Scientist: The surface to cover on this DUF1840 domain-containing protein combines strand residues, a loop and neighbouring helices.

The target sequence is: MLYKFKSRNTGDIIMLQTHAEHILEIIGRDIANGNASQGILVSDQIPAAVAALQAAITDEDSARAAAVAQALANHEPPPKFSELALRQRAQPLIEMLGRCQKTGDDVVWGV

The starting minibinder is: QRKRRDLRELLLAALRQWSESGFLLFAENGDDEEALEFYVDYMVEIIEEFEEEYEDEMAEELRERIRSFLERMRQLDDPREKLEFLKNFAKNI

Here is the predicted structure of the unmutated complex.
Amino acid sequence: MLYKFKSRNTGDIIMLQTHAEHILEIIGRDIANGNASQGILVSDQIPAAVAALQAAITDEDSARAAAVAQALANHEPPPKFSELALRQRAQPLIEMLGRCQKTGDDVVWGV
Amino acid sequence: QRKRRDLRELLLAALRQWSESGFLLFAENGDDEEALEFYVDYMVEIIEEFEEEYEDEMAEELRERIRSFLERMRQLDDPREKLEFLKNFAKNI
């Protein structure tokens, strides 16, 4: 299943269900039983959503950097990360949210 | 006609946004075949789900291009070959 995020003045963003649900959970949505399959993020909610996403990105980047540093300290090969970083996966939506914050537009999905 | 054009542009947008992110990760990790295969598999899954979601609205020509792409992709074994085929699909769609 694909999620499609829409706003008034941007192109649509397509995302796989598992990635979209992870991002929506970071923003504070209840993803259980498909509860986040549609919704709206009103413009007043966007600053908090962006802050939550940026915090999660920073946490993941720090954890990955710490794992690399620990491997180097132990004279071991650096770890392989088998999944795209959250920074990369969230970037298109963060850009949409940033534009909507400036214009006062809402972001909707599942419609 | 507008609906069919919009679906082509939507697919291109999806491929572009993920291609750019995946290419950065691939370039940073070098010849990591496991990471490359995860990226390619993710992009293939998006294209498969796109076909299922929009099959009733999609122009027959676009649907046939997607099905041909997916069938050929299943025949390839080398992740680098798969990536090049994916790039050509995105470029020529």

How do they meet?

Colleague: Binder helix 1 lies against target I13, I14 and R89, while helix 2 covers target L2, L16, H19 and S82. Every structure and binding effect here is computed by a prediction model, not measured.

Scientist: What happens with Q17E in helix 1, plus Y42L and E45K in helix 2?

Colleague: That candidate scores far below the start, which remains the working design. Originally, Q17 hydrogen-bonds to the backbone of target I14, Y42 rests on target L16 and H19, and E45 also meets L16. The variant cannot be placed reliably, so its contacts and the mutation responsible are unknown.

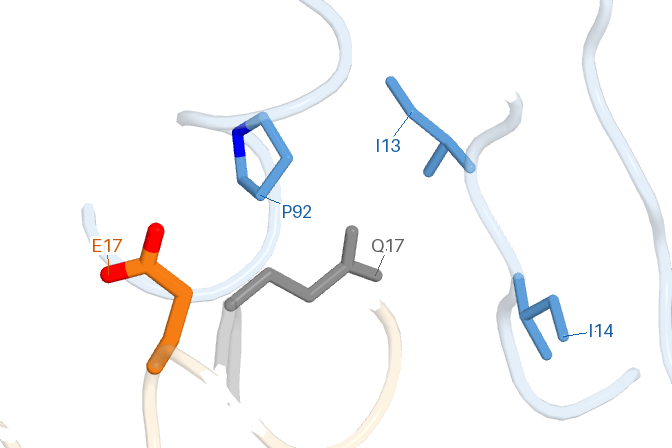
Q17E laid onto the earlier pose near target I13, I14 and P92, with the old side chain gray, the new one orange and target residues blue. Only one of the repeated predictions is pictured each time, with dashes for its possible hydrogen bonds; some don't hold up in repeat predictions, and the text doesn't count them.

Scientist: And L10W, in helix 1?

Colleague: Predicted affinity holds level, so leucine stays. Tryptophan keeps the contact with target I14 and reaches target K4, but the larger surface brings no evident benefit.

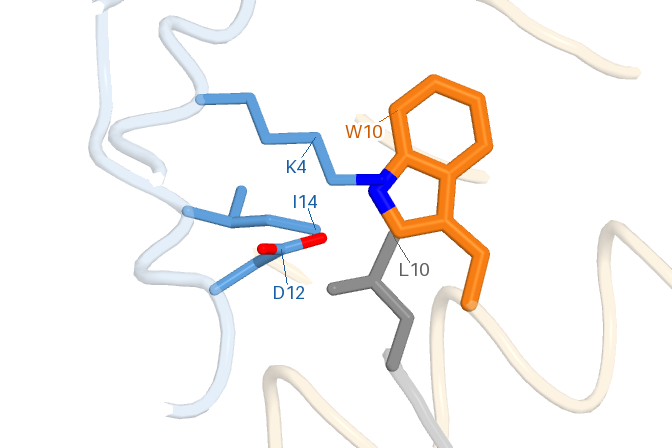
L10W beside target K4, D12 and I14.

Scientist: How about A35V and Y39L in helix 2?

Colleague: They rank about the same and are not kept. V35 comes just within reach of target L84, and L39 only grazes it, as tyrosine does. Neither makes a substantial hydrophobic contact.

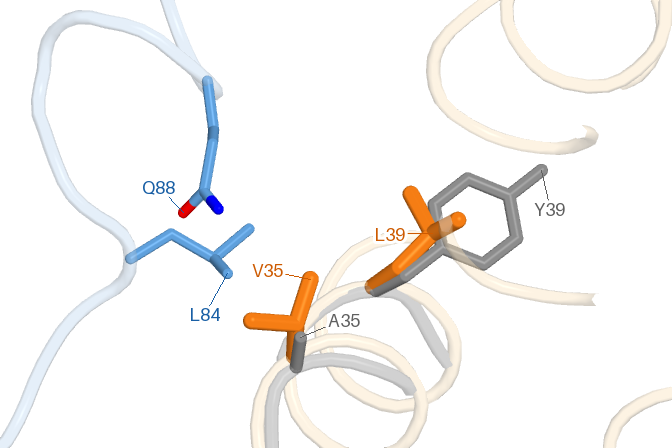
Y39L and A35V near target L84 and Q88, with the old binder laid onto the new pose.

Scientist: What does S21T do in helix 1?

Colleague: It leaves the ranking essentially unchanged, so serine remains. Threonine, larger by a methyl group, touches target P92 where serine has no consistent partner, apparently too small an addition to matter.

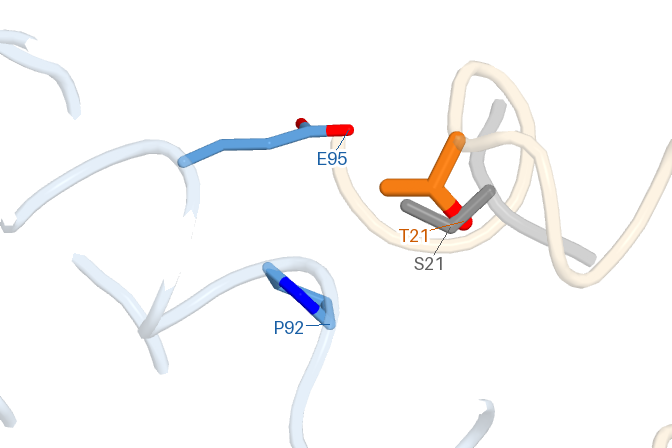
S21T near target P92 and E95, with the old binder laid onto the new pose.

Scientist: And shortening an amide side chain with Q17N?

Colleague: It scores level with the working design, which keeps glutamine. Asparagine still lies against target I13, while its hydrogen bond moves from the backbone of target I14 to that of D12. One bond seems to substitute for the other.

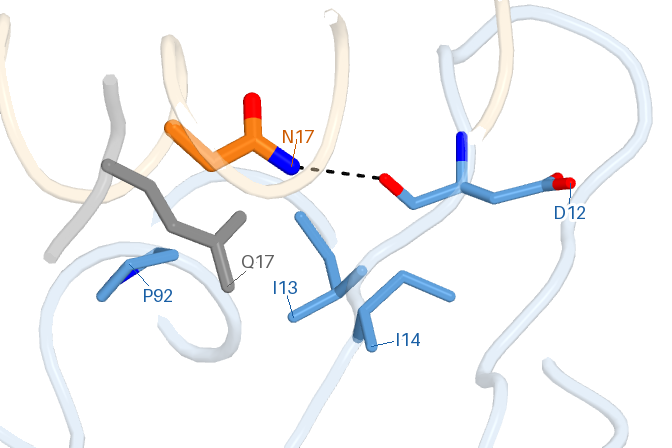
Q17N with target D12, I13, I14 and P92.

Scientist: What about F38L in helix 2?

Colleague: Predicted affinity rises, and this becomes the working design. Phenylalanine sits on target S82, whereas leucine settles against target E83 and L84, and binder E34 gains contact with target K80. A smaller, branched hydrophobe may fit this loop better than a ring.

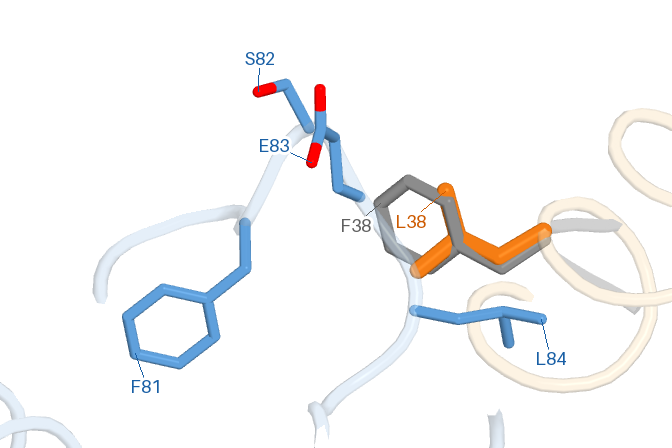
F38L by target F81, S82, E83 and L84, with the old binder laid onto the new pose.

Scientist: Suppose F23Y in helix 1 joins E34Q and F50T in helix 2?

Colleague: The candidate ranks lower and is dropped. Y23 loses phenylalanine's contacts with target L84 and Q88. Neutral Q34 trades a salt bridge with target K80 for a hydrogen bond to the backbone of target P79. F50 covers target L2 and I14, but T50 only skims L2. Any of these losses could contribute.

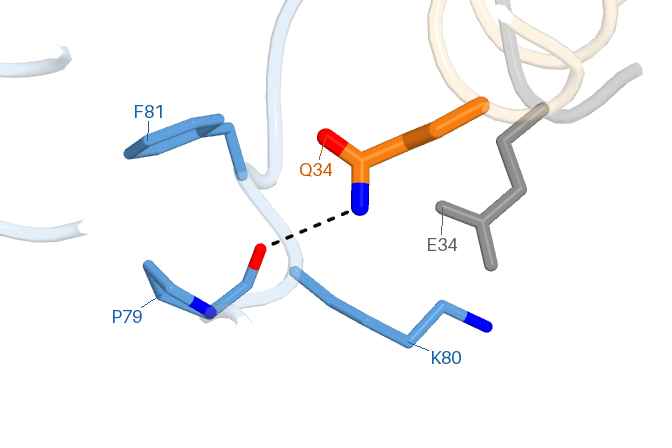
E34Q near target P79, K80 and F81.

Scientist: How do A14S and E28R in helix 1 fare with Y39F?

Colleague: Together they are predicted to improve binding, and all enter the working design. Alanine simply touches target I14, while serine also hydrogen-bonds to its backbone and meets target I13. F39, lacking tyrosine's hydroxyl, sits more fully on target L84. Position 28 has no lasting contact either way. Satisfying the strand's backbone and covering the leucine are both plausible reasons, but neither is isolated.

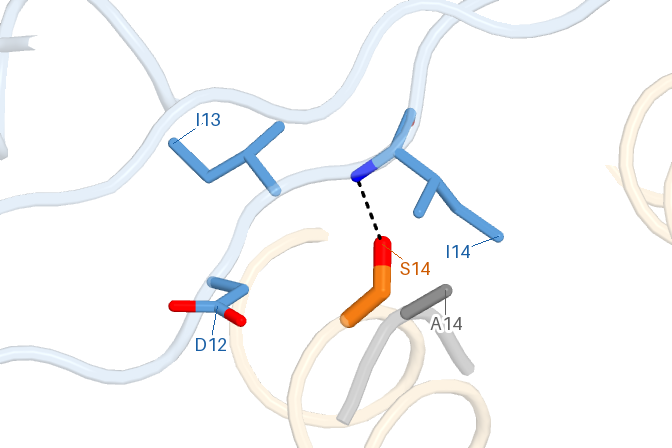
A14S beside target D12, I13 and I14.

Scientist: What of F50Q alone?

Colleague: Predicted affinity falls sharply, so F50 stays. Glutamine retains target L2 but loses I14, and binder S14 loses its hydrogen bond to that residue's backbone. The ring probably covers a hydrophobic patch that a polar amide suits poorly.

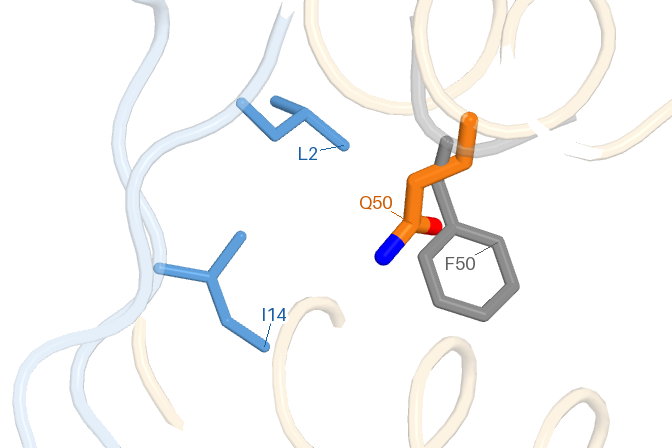
F50Q with target L2 and I14.

Scientist: And I46S, a helical turn away?

Colleague: It scores below the working design and is set aside. Isoleucine spans target I14 and L16, whereas serine hardly reaches L16. Binder S14 and Q17 also lose hydrogen bonds to the target backbone, suggesting that hydrophobic bulk on helix 2 helps seat helix 1.

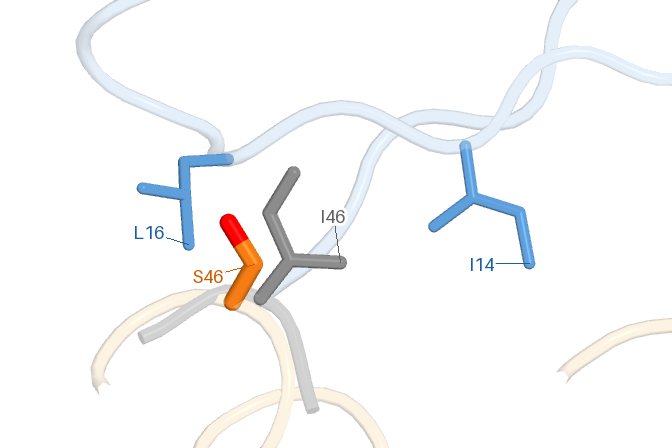
I46S with target I14 and L16.

Scientist: What happens with Q17D and W18S in helix 1?

Colleague: The pair ranks far lower and is not adopted. Q17 hydrogen-bonds to the backbone of target G11. W18 nestles among target I13, M15, R89 and P92 and bonds to the I14 backbone. Neither shorter replacement holds a contact, and the binder shifts. Losing the large indole ring may matter most, though the mutations are not separated.

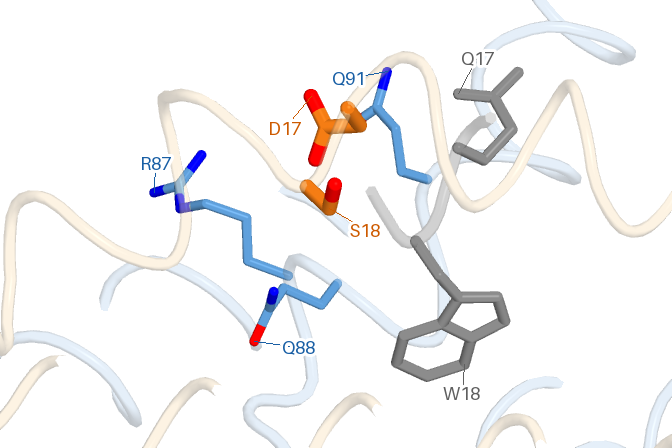
W18S and Q17D near target R87, Q88 and Q91, with the old binder laid onto the new pose.

Scientist: And if W18S comes with L38N instead?

Colleague: That is predicted to impair binding, so neither is kept. S18 merely brushes target P92. N38 preserves leucine's contacts with target E83 and L84 and adds a hydrogen bond to the backbone of target F81, which apparently cannot offset the missing tryptophan.

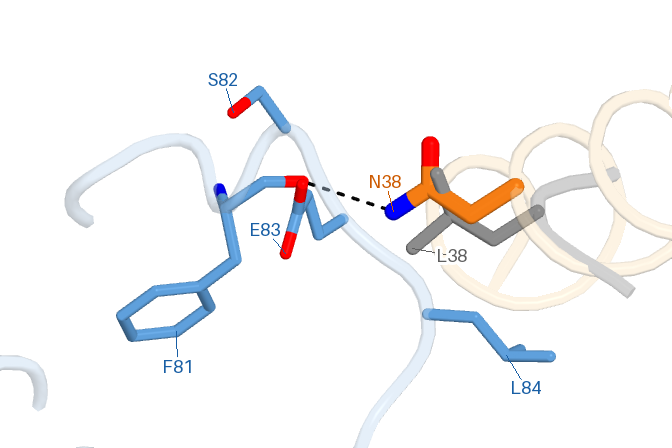
L38N beside target F81, S82, E83 and L84.

Scientist: How about I46L and E49L in helix 2?

Colleague: Predicted affinity falls, and the working design stands. L46 keeps target I14 and L16 and adds M15. L49 still meets target L2 and L16, but its side chain cannot make glutamate's hydrogen bond to the backbone of target M1. Binder Y42 also loses its bond to target H19. The lost polar contacts may outweigh the added packing.

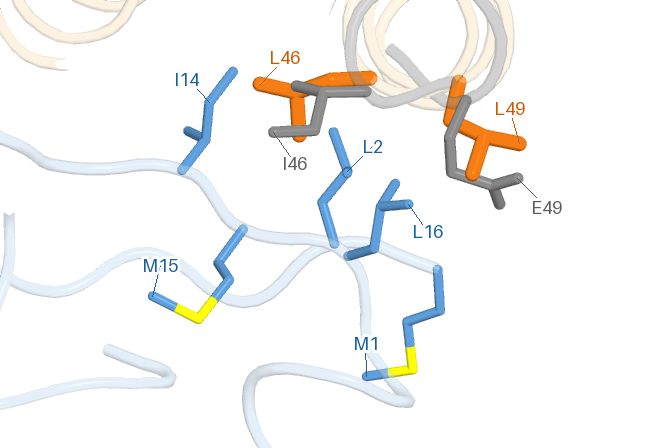
I46L and E49L with target M1, L2, I14, M15 and L16.

Scientist: What do L25M in helix 1 and E34R do?

Colleague: They make no appreciable difference to the ranking and are left out. Methionine rests on target Q88 just as leucine does. E34 is only marginally touching target K80 in this comparison, and arginine hydrogen-bonds to the backbone of target F81, which may explain why reversing the charge is tolerated.

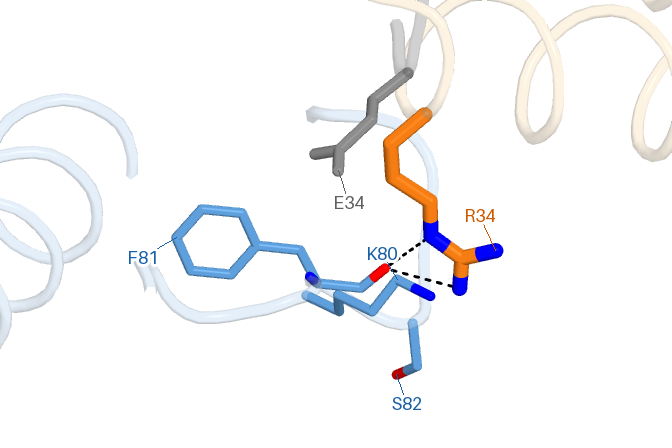
E34R near target K80, F81 and S82.

Scientist: And L10S, with E33V in helix 2?

Colleague: This candidate scores above the working design and replaces it. Leucine lies across target K4, D12 and I14, while serine hydrogen-bonds to D12, a natural partner for a hydroxyl. Binder Q17 also gains a bond to that residue's backbone. Position 33 has no regular target contact before or after, so the contacts point toward S10, though V33 could act indirectly.

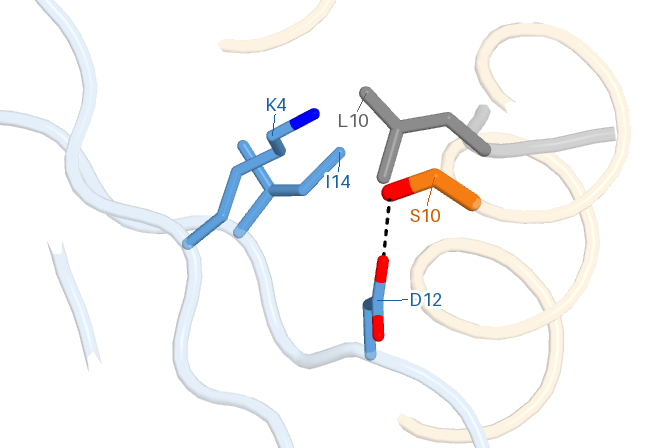
L10S beside target K4, D12 and I14.

Scientist: How do Q17D and W18S fare in this background?

Colleague: They rank lower here too and are discarded. D17 loses glutamine's bonds to the backbone of target G11 and D12, and S18 reduces tryptophan's broad contact to a faint touch on target P92. Both replacements seem unable to fill the original roles.

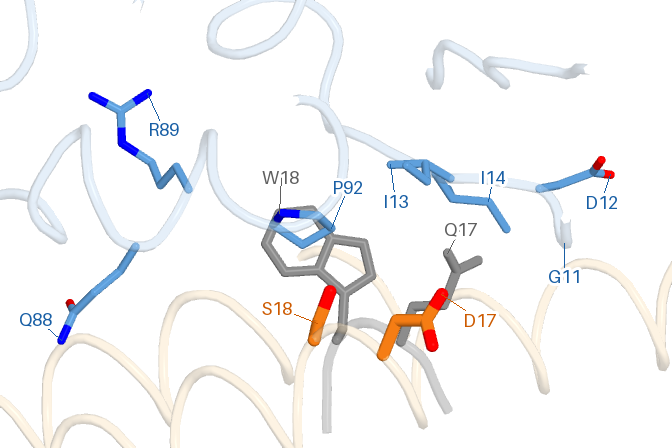
W18S and Q17D with target G11, D12, I13, I14, R89 and P92.

Scientist: What about L7I and A13L in helix 1, with L38A?

Colleague: Predicted affinity falls steeply, and none is retained. I7 loses a glancing contact with target K4, and L13 touches target G11 as alanine does. A38 keeps target L84 but loses S82. Binder S14 and Q17 also lose bonds to the backbone of target D12. Crowding at position 13 or underfilling at 38 could be responsible.

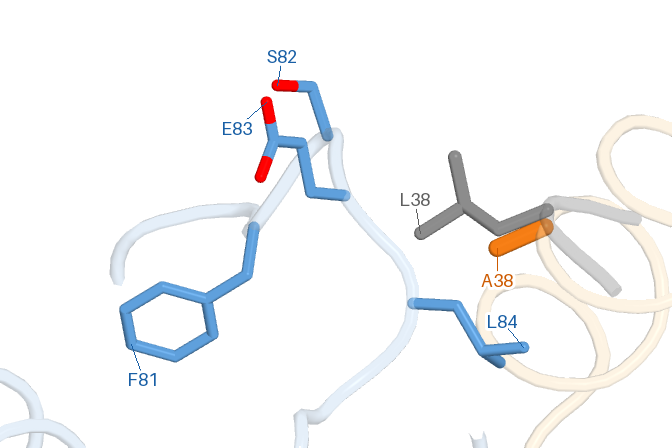
L38A beside target F81, S82, E83 and L84.

Scientist: Which design comes out best overall?

Colleague: The one carrying L10S, A14S, E28R, E33V, F38L and Y39F. It ranks far higher than the start, with a confidently predicted interface.

Its sequence is: QRKRRDLRESLLASLRQWSESGFLLFARNGDDVEALELFVDYMVEIIEEFEEEYEDEMAEELRERIRSFLERMRQLDDPREKLEFLKNFAKNI

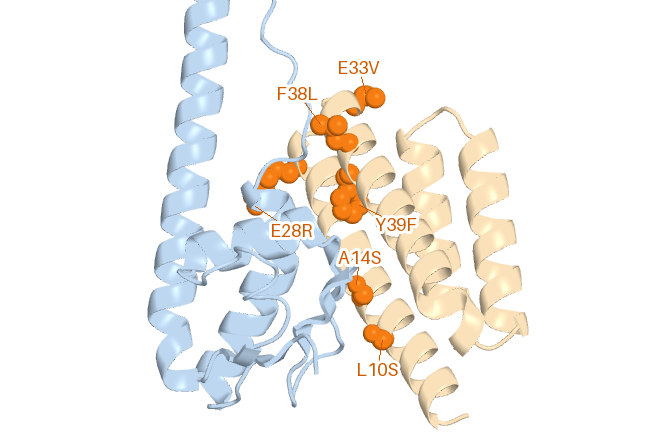
The final complex, with the target pale blue, the binder pale orange and side chains that differ from the start as orange spheres.

Scientist: So what does this target want from a binder?

Colleague: The predictions favor hydrogen bonds along target G11 to I14, flanked by hydrophobic packing. On binder helix 1, that means serines at 10 and 14, though each arrives with other mutations, an amide at 17, and tryptophan at 18 to bridge the target's strand and helix.

On helix 2, they favor isoleucine at 46 and phenylalanine at 50 over target L2, I14 and L16, and leucine at 38 against the loop around target L84. F38L is the only gain isolated to one mutation. Support for binder F39, Y42 and the hydrogen-bonding E49 comes from combined changes and is less certain.

The predictions argue against polar replacements at 46 or 50, shrinking 17 and 18 together, and giving up hydrogen bonds to the target backbone without replacing them. Extra bulk alone, as at binder positions 10 and 21, brings no predicted gain.